# Nanobody designs against 2-iminobutanoate/2-iminopropanoate deaminase

Target deaminase: MEITRLHVGKRLSEVAIHNNTIYLAGQIAEDTTQGIVGQTREVLGHVDRLLMEAGSDKTCILSCQIYIADMKDFDGMNEVWDDWVASGHTPPRATVEAKLANPACLVEIVIIAAER

Starting nanobody: QVQLQESGGGLVQAGGSLRLSCAASGSTSGLTYVGWYRQAPGKQRELLASIIGPDRIKYADSVKDRFTISRDNAKNTVYLQINSLKPEDTAVYYCNSSKGREYRKYQEYWGQGTQVTVSS

This is the structural model for those sequences.
């Protein structure tokens, strides 16, 4: 099986697809002047769009790793997540505190999904 | 940046066929996804078919026996062949693409649409 890549840049690709499995690059917000609620909404919107382009959706997520810059934002991130996540298809998820590559980013989400 | 232009719509009798075109112009390097959508009045836009990367193709179950998506890279054009048309296929048909963070930010591109009207 060949690897299909979407949005291929010099440093990274947003999507790689292999053996019916979709790997997203870590997703971050574009408008980092927002607080955790706004940034999480953008991040999950990117996830929705990229999964759709790859022929899937959030009901097919196999793994979700969340990095938060400061755990004080855990509840705010979850407020957005709980409204977004597919009822009956909640993915395995881990959330940890980490210093992110851009200090203005409050959250980064890494997704692996199955094809639909 | 990127402009998408649909064409090939029109009035057709039930059972007929049309070939829709989505011509891309501008900074088209790096476009790896193209999707065809349609929207009937009062309904949500629905995804019909997509080309994902160089050769992956997906269809919605509702159309997969009647519609065929293809690409002509030399013309930067994606086609949707729509066969055995029914009155319920009447809608505006749109193509869509995007660029991701490789071009600094996400951008979605939509054409202005082409009307398909199927008479009974």
């Amino acid at each position: 099986m060949e690897i299909t890549r979407l949005h291929v840049g010099k440093r990274l690709s947003e999507v790689a697809i292999h053996n019916n499995t979709i790997y997203l690059a870590g997703q971050i917000a574009e408008d980092t002047t927002q607080g955790i609620v706004g940034q999480t909404r953008e991040v999950l919107g990117h996830v929705d769009r990229l999964l759709m382009e790859a022929g899937s959706d959030k009901t097919c997520i196999l793994s979700c790793q969340i990095y938060i810059a400061d755990m004080k934002d855990f509840d705010g991130m979850n407020e957005v997540w709980d409204d977004w996540v597919a009822s009956g298809h909640t993915p395995p998820r881990a959330t940890v505190e980490a210093k992110l590559a851009n200090p203005a980013c409050l959250v980064e989400i890494v997704i692996i999904a199955a094809e639909r | 940046q990127v402009q998408l232009q649909e064409s090939g719509g029109g009035l057709v009798q039930a059972g007929g066929s049309l070939r829709l075109s989505c011509a891309a112009s501008g900074s088209t390097s790096g476009l790896t996804y193209v999707g065809w959508y349609r929207q009937a009045p009062g309904k949500q836009r629905e995804l019909l078919a997509s080309i994902i990367g160089p050769d992956r193709i997906k269809y919605a179950d509702s159309v997969k026996d009647r519609f065929t998506i293809s690409r002509d890279n030399a013309k930067n054009t994606v086609y949707l062949q729509i066969n055995s048309l029914k009155p319920e296929d009447t809608a505006v048909y749109y193509c869509n693409s995007s660029k991701g963070r490789e071009y600094r930010k996400y951008q979605e591109y939509w054409g202005q649409g082409t009307q398909v009207t199927v008479s009974s």

The site spanned target strands (T4, L6, E14, I17), a helix (H46 to A54) and loops (H7, E30, E115). The nanobody met it with all three binding loops, CDR1 to CDR3. Numbering is sequential along each chain rather than by an antibody scheme. All structures and outcomes here were predicted computationally and remain unverified by experiment.

## T to S at position 32, R to G at position 104

The predicted effect on target engagement was an improvement over the starting nanobody. In CDR1, S32 kept threonine's packing against target L6 and its hydrogen bond to the H7 backbone. Position 104 in CDR3 had no lasting contact either way, so the contacts did not explain the gain. This became the running best.

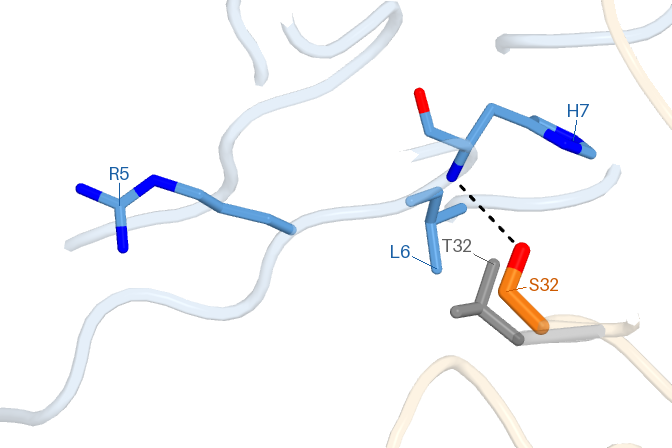
T to S at position 32 near target L6 and H7, with old side chains gray, new ones orange and target residues blue. Only one of the repeated predictions is pictured each time, with dashes for its possible hydrogen bonds; a bond that most other predictions lack is treated as absent in the text.

## Y to H at position 33, R to Y at position 101, Y to H at position 106

Incorporating these mutations greatly reduced predicted affinity, and they were dropped. Binder H33 no longer reached target M52, while H106 traded a backbone bond to target E30 for packing on R49. Uncharged Y101 only grazed target E14, where arginine had formed a salt bridge.

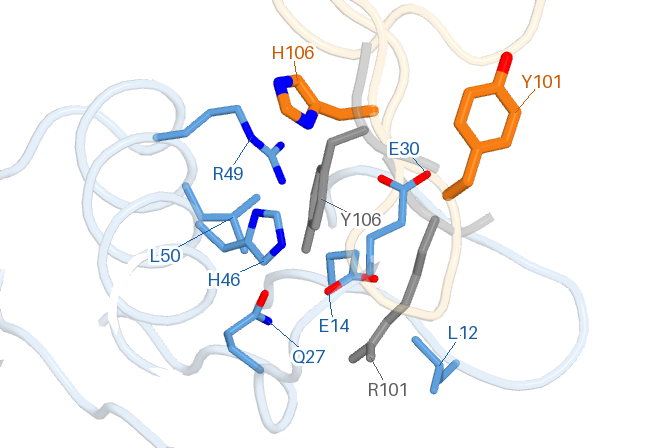
R to Y at position 101 and Y to H at position 106, near target E14, E30 and R49.

## S to D at position 32, K to E at position 99, E to D at position 108

Once these were introduced, the modelled interaction weakened sharply, so none was kept. Binder D32 added a bond to the target V8 backbone, and position 99 still only brushed target H7. The shorter D108 retained its salt bridge to target R49 but lost the packing. CDR3 also lost hydrogen bonds to target H7 and G26.

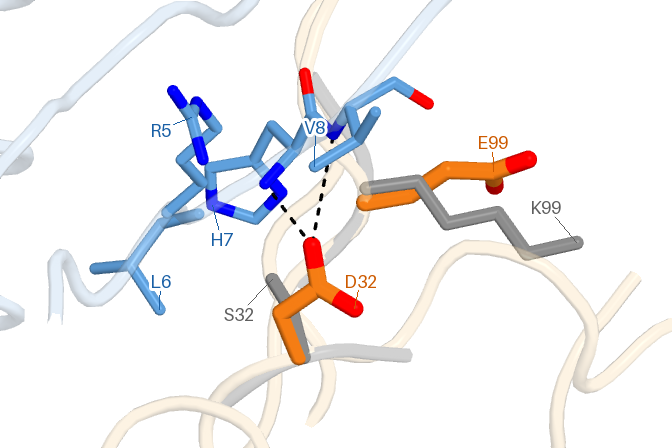
S to D at position 32 and K to E at position 99, near target L6, H7 and V8.

## I to F at position 52, R to H at position 56, R to K at position 101

This set was predicted to strongly disfavor complex formation and was discarded. In CDR2, the larger F52 reached target T4 and I17 but left E53. Binder H56 and K101 lacked the arginines' salt bridges to target E115 and E14, respectively. The individual costs could not be separated.

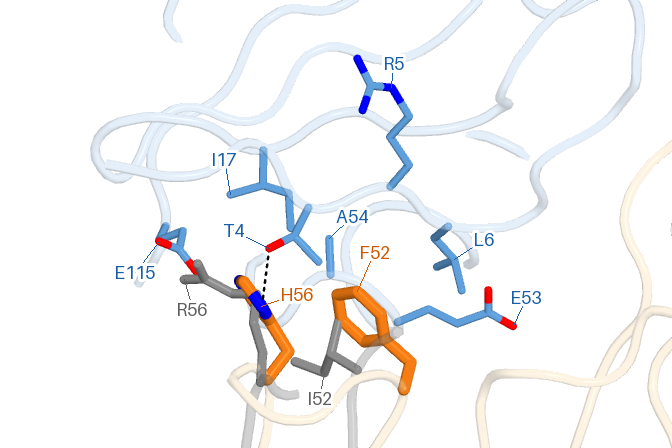
I to F at position 52 and R to H at position 56, near target T4, I17 and E115.

## S to H at position 32, S to G at position 98

This variant's computed binding was far weaker than that of the running best, which stayed in place. Binder H32 preserved serine's contacts. G98, lacking a hydroxyl, lost hydrogen bonds to R49 and E53 on the target helix, a plausible cause of the drop.

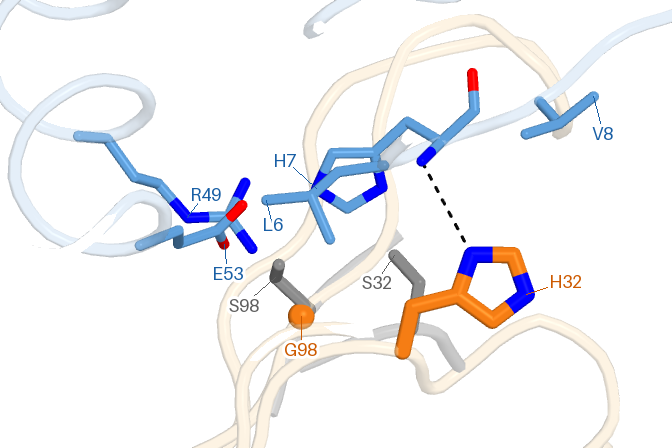
S to H at position 32 and S to G at position 98, near target H7, R49 and E53.

## G to S at position 30, R to V at position 56, K to I at position 99

When these entered the running best, predicted binding improved, and all three were carried forward. Binder S30 made no stable contact, I99 only skimmed target H7, and V56 gave up packing on target I17 and the E115 salt bridge. Binder S32 gained packing on H7 while G100 lost its bond to it, leaving the improvement largely unexplained.

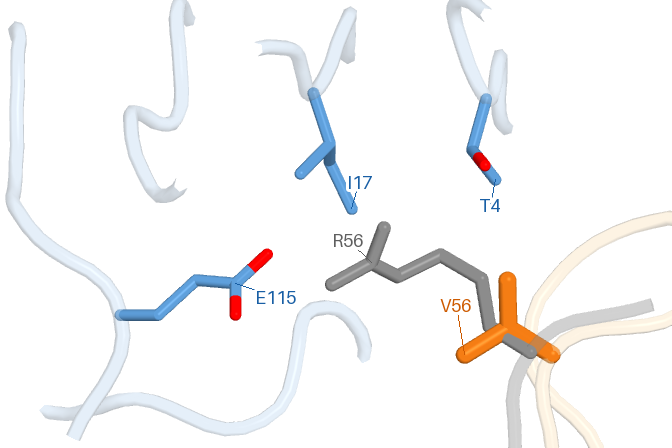
R to V at position 56, near target T4, I17 and E115.

## Y to R at position 33, I to L at position 99, Y to D at position 106

Predicted engagement fell far below the running best, and the design was dropped. No reliable binding arrangement emerged. Binder Y33 had rested on target M52 and E53, while Y106 had bonded to target E14 and Q27 and packed on E30 and H46. Aspartate near those glutamates may have been repelled.

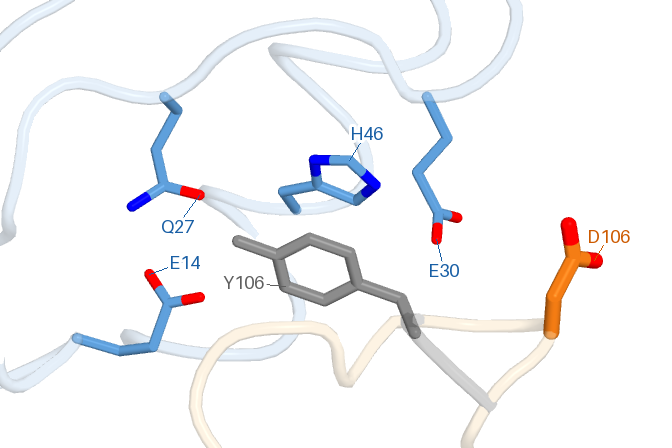
Y to D at position 106, overlaid on the earlier pose near target E14, E30 and H46.

## S to N at position 32, Y to L at position 33, E to D at position 102

Incorporating these cut predicted affinity steeply, so they were not retained. The complex could not be modelled with confidence. Binder S32 and E102 had both hydrogen-bonded to target H7, and leucine removed the ring lying against the target helix. Any of these changes could have mattered.

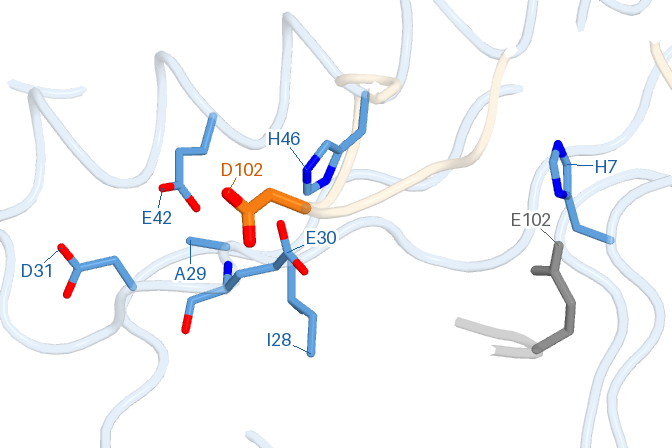
E to D at position 102, overlaid on the earlier pose near target H7, E30 and H46.

## S to D at position 32, V to M at position 34, I to E at position 99

With these in place, the predicted interaction became much weaker, with no dependable pose, and the running best stood. Binder V34 had made no stable contact. Acids at 32 and 99 had now twice accompanied a large decline, suggesting that added negative charge near target H7 was unwelcome.

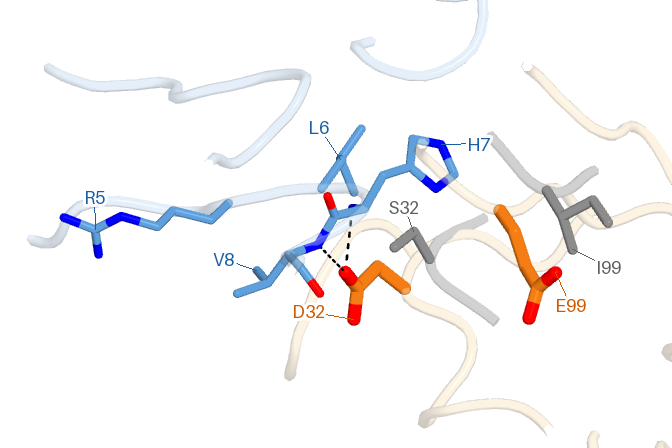
S to D at position 32 and I to E at position 99, near target L6 and H7.

## S to N at position 32, P to V at position 54, Y to R at position 106

These mutations were predicted to heavily disfavor the complex and were discarded. The nanobody shifted, N32 lost packing on target L6, and V54 sat clear of the target. Binder R106 gave up tyrosine's contacts with target E14, Q27 and H46. It formed a salt bridge with target E53 but approached the like-charged R49.

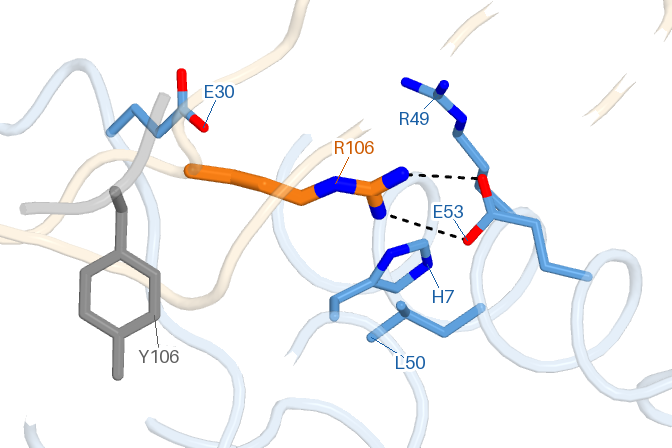
Y to R at position 106 near target R49 and E53, with the old binder overlaid on the new pose.

## I to R at position 99, G to Y at position 100

This variant's modelled binding was far weaker than the running best's, and it was set aside. Position 99 still only grazed target H7. Binder Y100 packed among target H7, E14, H46, R49 and L50, but its neighbor R101 lost its hold on E14, salt bridge included. The added contacts did not explain the decline.

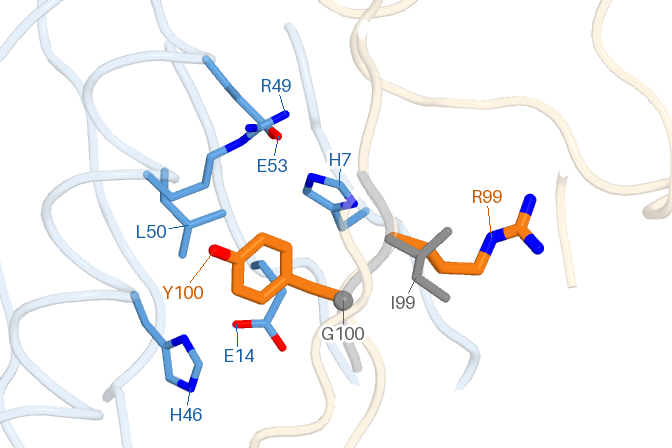
I to R at position 99 and G to Y at position 100, near target H7, E14 and H46.

## P to L at position 54, N to Q at position 96, Y to F at position 106

When these were introduced, predicted binding declined severely, and none was kept. No trustworthy pose was found. Binder P54 had only brushed target T4, but N96 had hydrogen-bonded to target R49. Phenylalanine also lacked the hydroxyl that probably linked Y106 to target E14 and Q27.

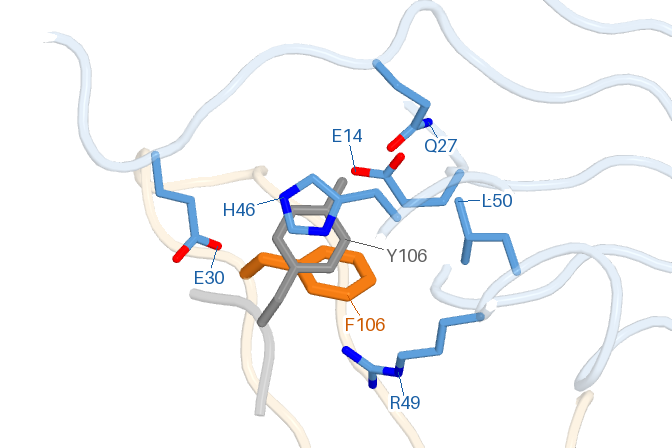
Y to F at position 106, near target E14, Q27 and H46.

## Y to E at position 33, S to N at position 98, Y to F at position 106

The computed effect on engagement was a large reduction, again without a credible pose, and the design was dropped. Binder E33 put an acid where a ring had lain against target M52 and E53, inviting repulsion. The hydrogen-bonding hydroxyls of binder S98 and Y106 were gone too.

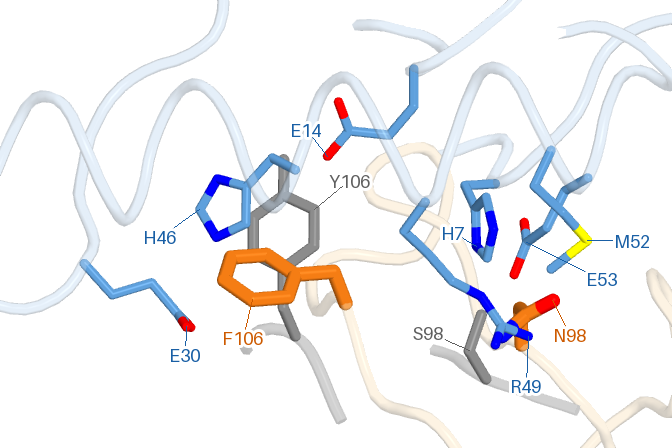
S to N at position 98 and Y to F at position 106, overlaid on the earlier pose near target E14 and E53.

## V to R at position 56, G to Y at position 100, Y to G at position 103

Incorporating these boosted predicted affinity, making a new running best. Restored R56 engaged target T4 and I17 and regained the E115 salt bridge. Binder Y100 again nestled among target H7, E14, H46, R49 and L50, while R101 again lost E14. Flexible G103 may have helped CDR3 accommodate the ring, as neighboring G104 gained a backbone bond to target H46.

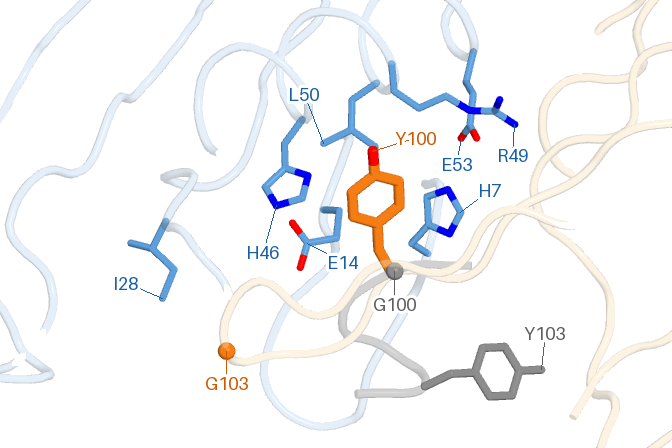
G to Y at position 100 and Y to G at position 103, near target H7, H46 and L50.

## P to G at position 54, I to R at position 99, E to L at position 108

Once these were introduced, the modelled interaction persisted about unaltered, and the running best was retained. Binder positions 54 and 99 made little or no contact either way. L108 lost the salt bridge to target R49 but still packed against it, suggesting that the charge was dispensable here.

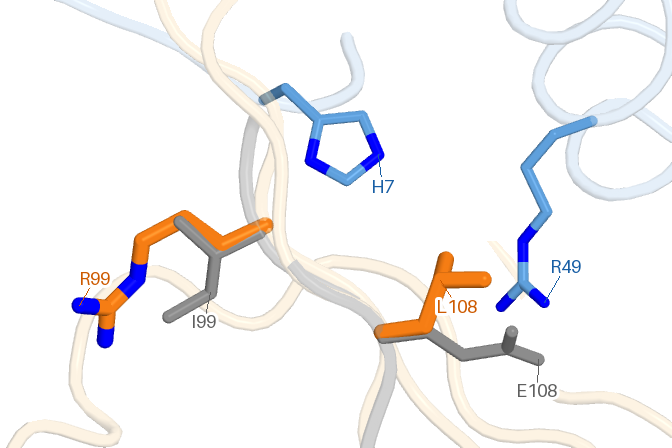
I to R at position 99 and E to L at position 108, near target H7 and R49.

## V to M at position 34, P to G at position 54, Q to N at position 107

This set was predicted to disfavor complex formation and was not adopted. None of the new residues held a target contact, though binder S32 lost packing on target H7. Since G54 had been tolerated in the preceding design, an indirect effect from position 34 or 107 was plausible.

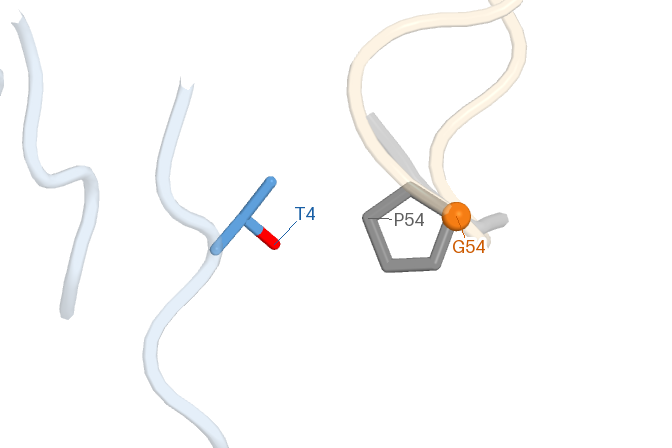
P to G at position 54, near target T4.

## Y to F at position 33, I to L at position 52, Y to G at position 100

This variant's predicted binding was far weaker than the running best's, and it was dropped. Binder F33 kept tyrosine's contacts, but L52 lost target E53 and A54, and G100 retained only a backbone bond to target H7. The nanobody shifted and S32 came off the target, perhaps for want of that packing.

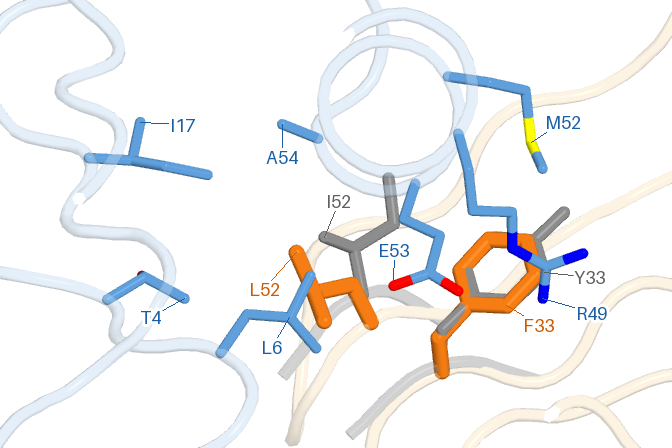
Y to F at position 33 and I to L at position 52, near target L6, M52 and E53.

## The overall best design

Final nanobody: QVQLQESGGGLVQAGGSLRLSCAASGSTSSLSYVGWYRQAPGKQRELLASIIGPDRIKYADSVKDRFTISRDNAKNTVYLQINSLKPEDTAVYYCNSSIYREGGKYQEYWGQGTQVTVSS

This design ranked far above the start, with a confidently predicted interface. It carried the new residues S30, S32, I99, Y100, G103 and G104, with position 56 back to arginine.

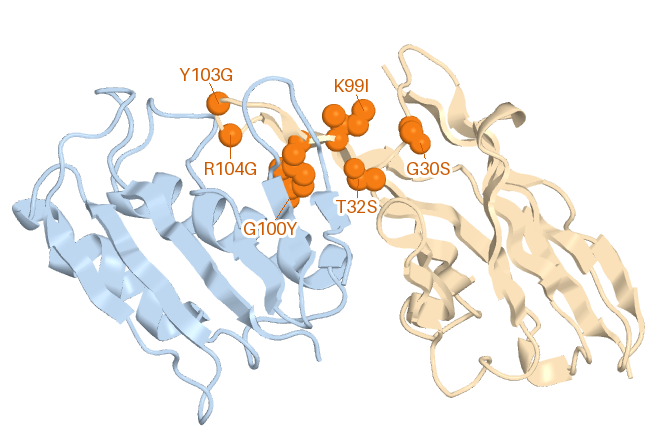
The final complex, with the target pale blue, the binder pale orange and side chains differing from the start as orange spheres.

## What the predictions favored

Mutations always came in groups, so single-position preferences were inferences. The predictions favored small, polar binder S32 beside target L6 and H7, an aromatic ring at 33 against target M52 and E53, and branched I52 over target L6 and A54. In CDR3 they favored Y100 between target H7 and the helix, when accompanied by G103 and R56. Binder N96 and S98 supplied hydrogen bonds to target R49 and E53, and Y106 packed on target H46 and R49.

Salt bridges seemed less essential: binder R56 and E108 paired with target E115 and R49, but each could be replaced in some combination. The predictions argued against larger or acidic residues at 32 and against replacing Y33, I52, S98 or Y106, since every design that did so fared far worse.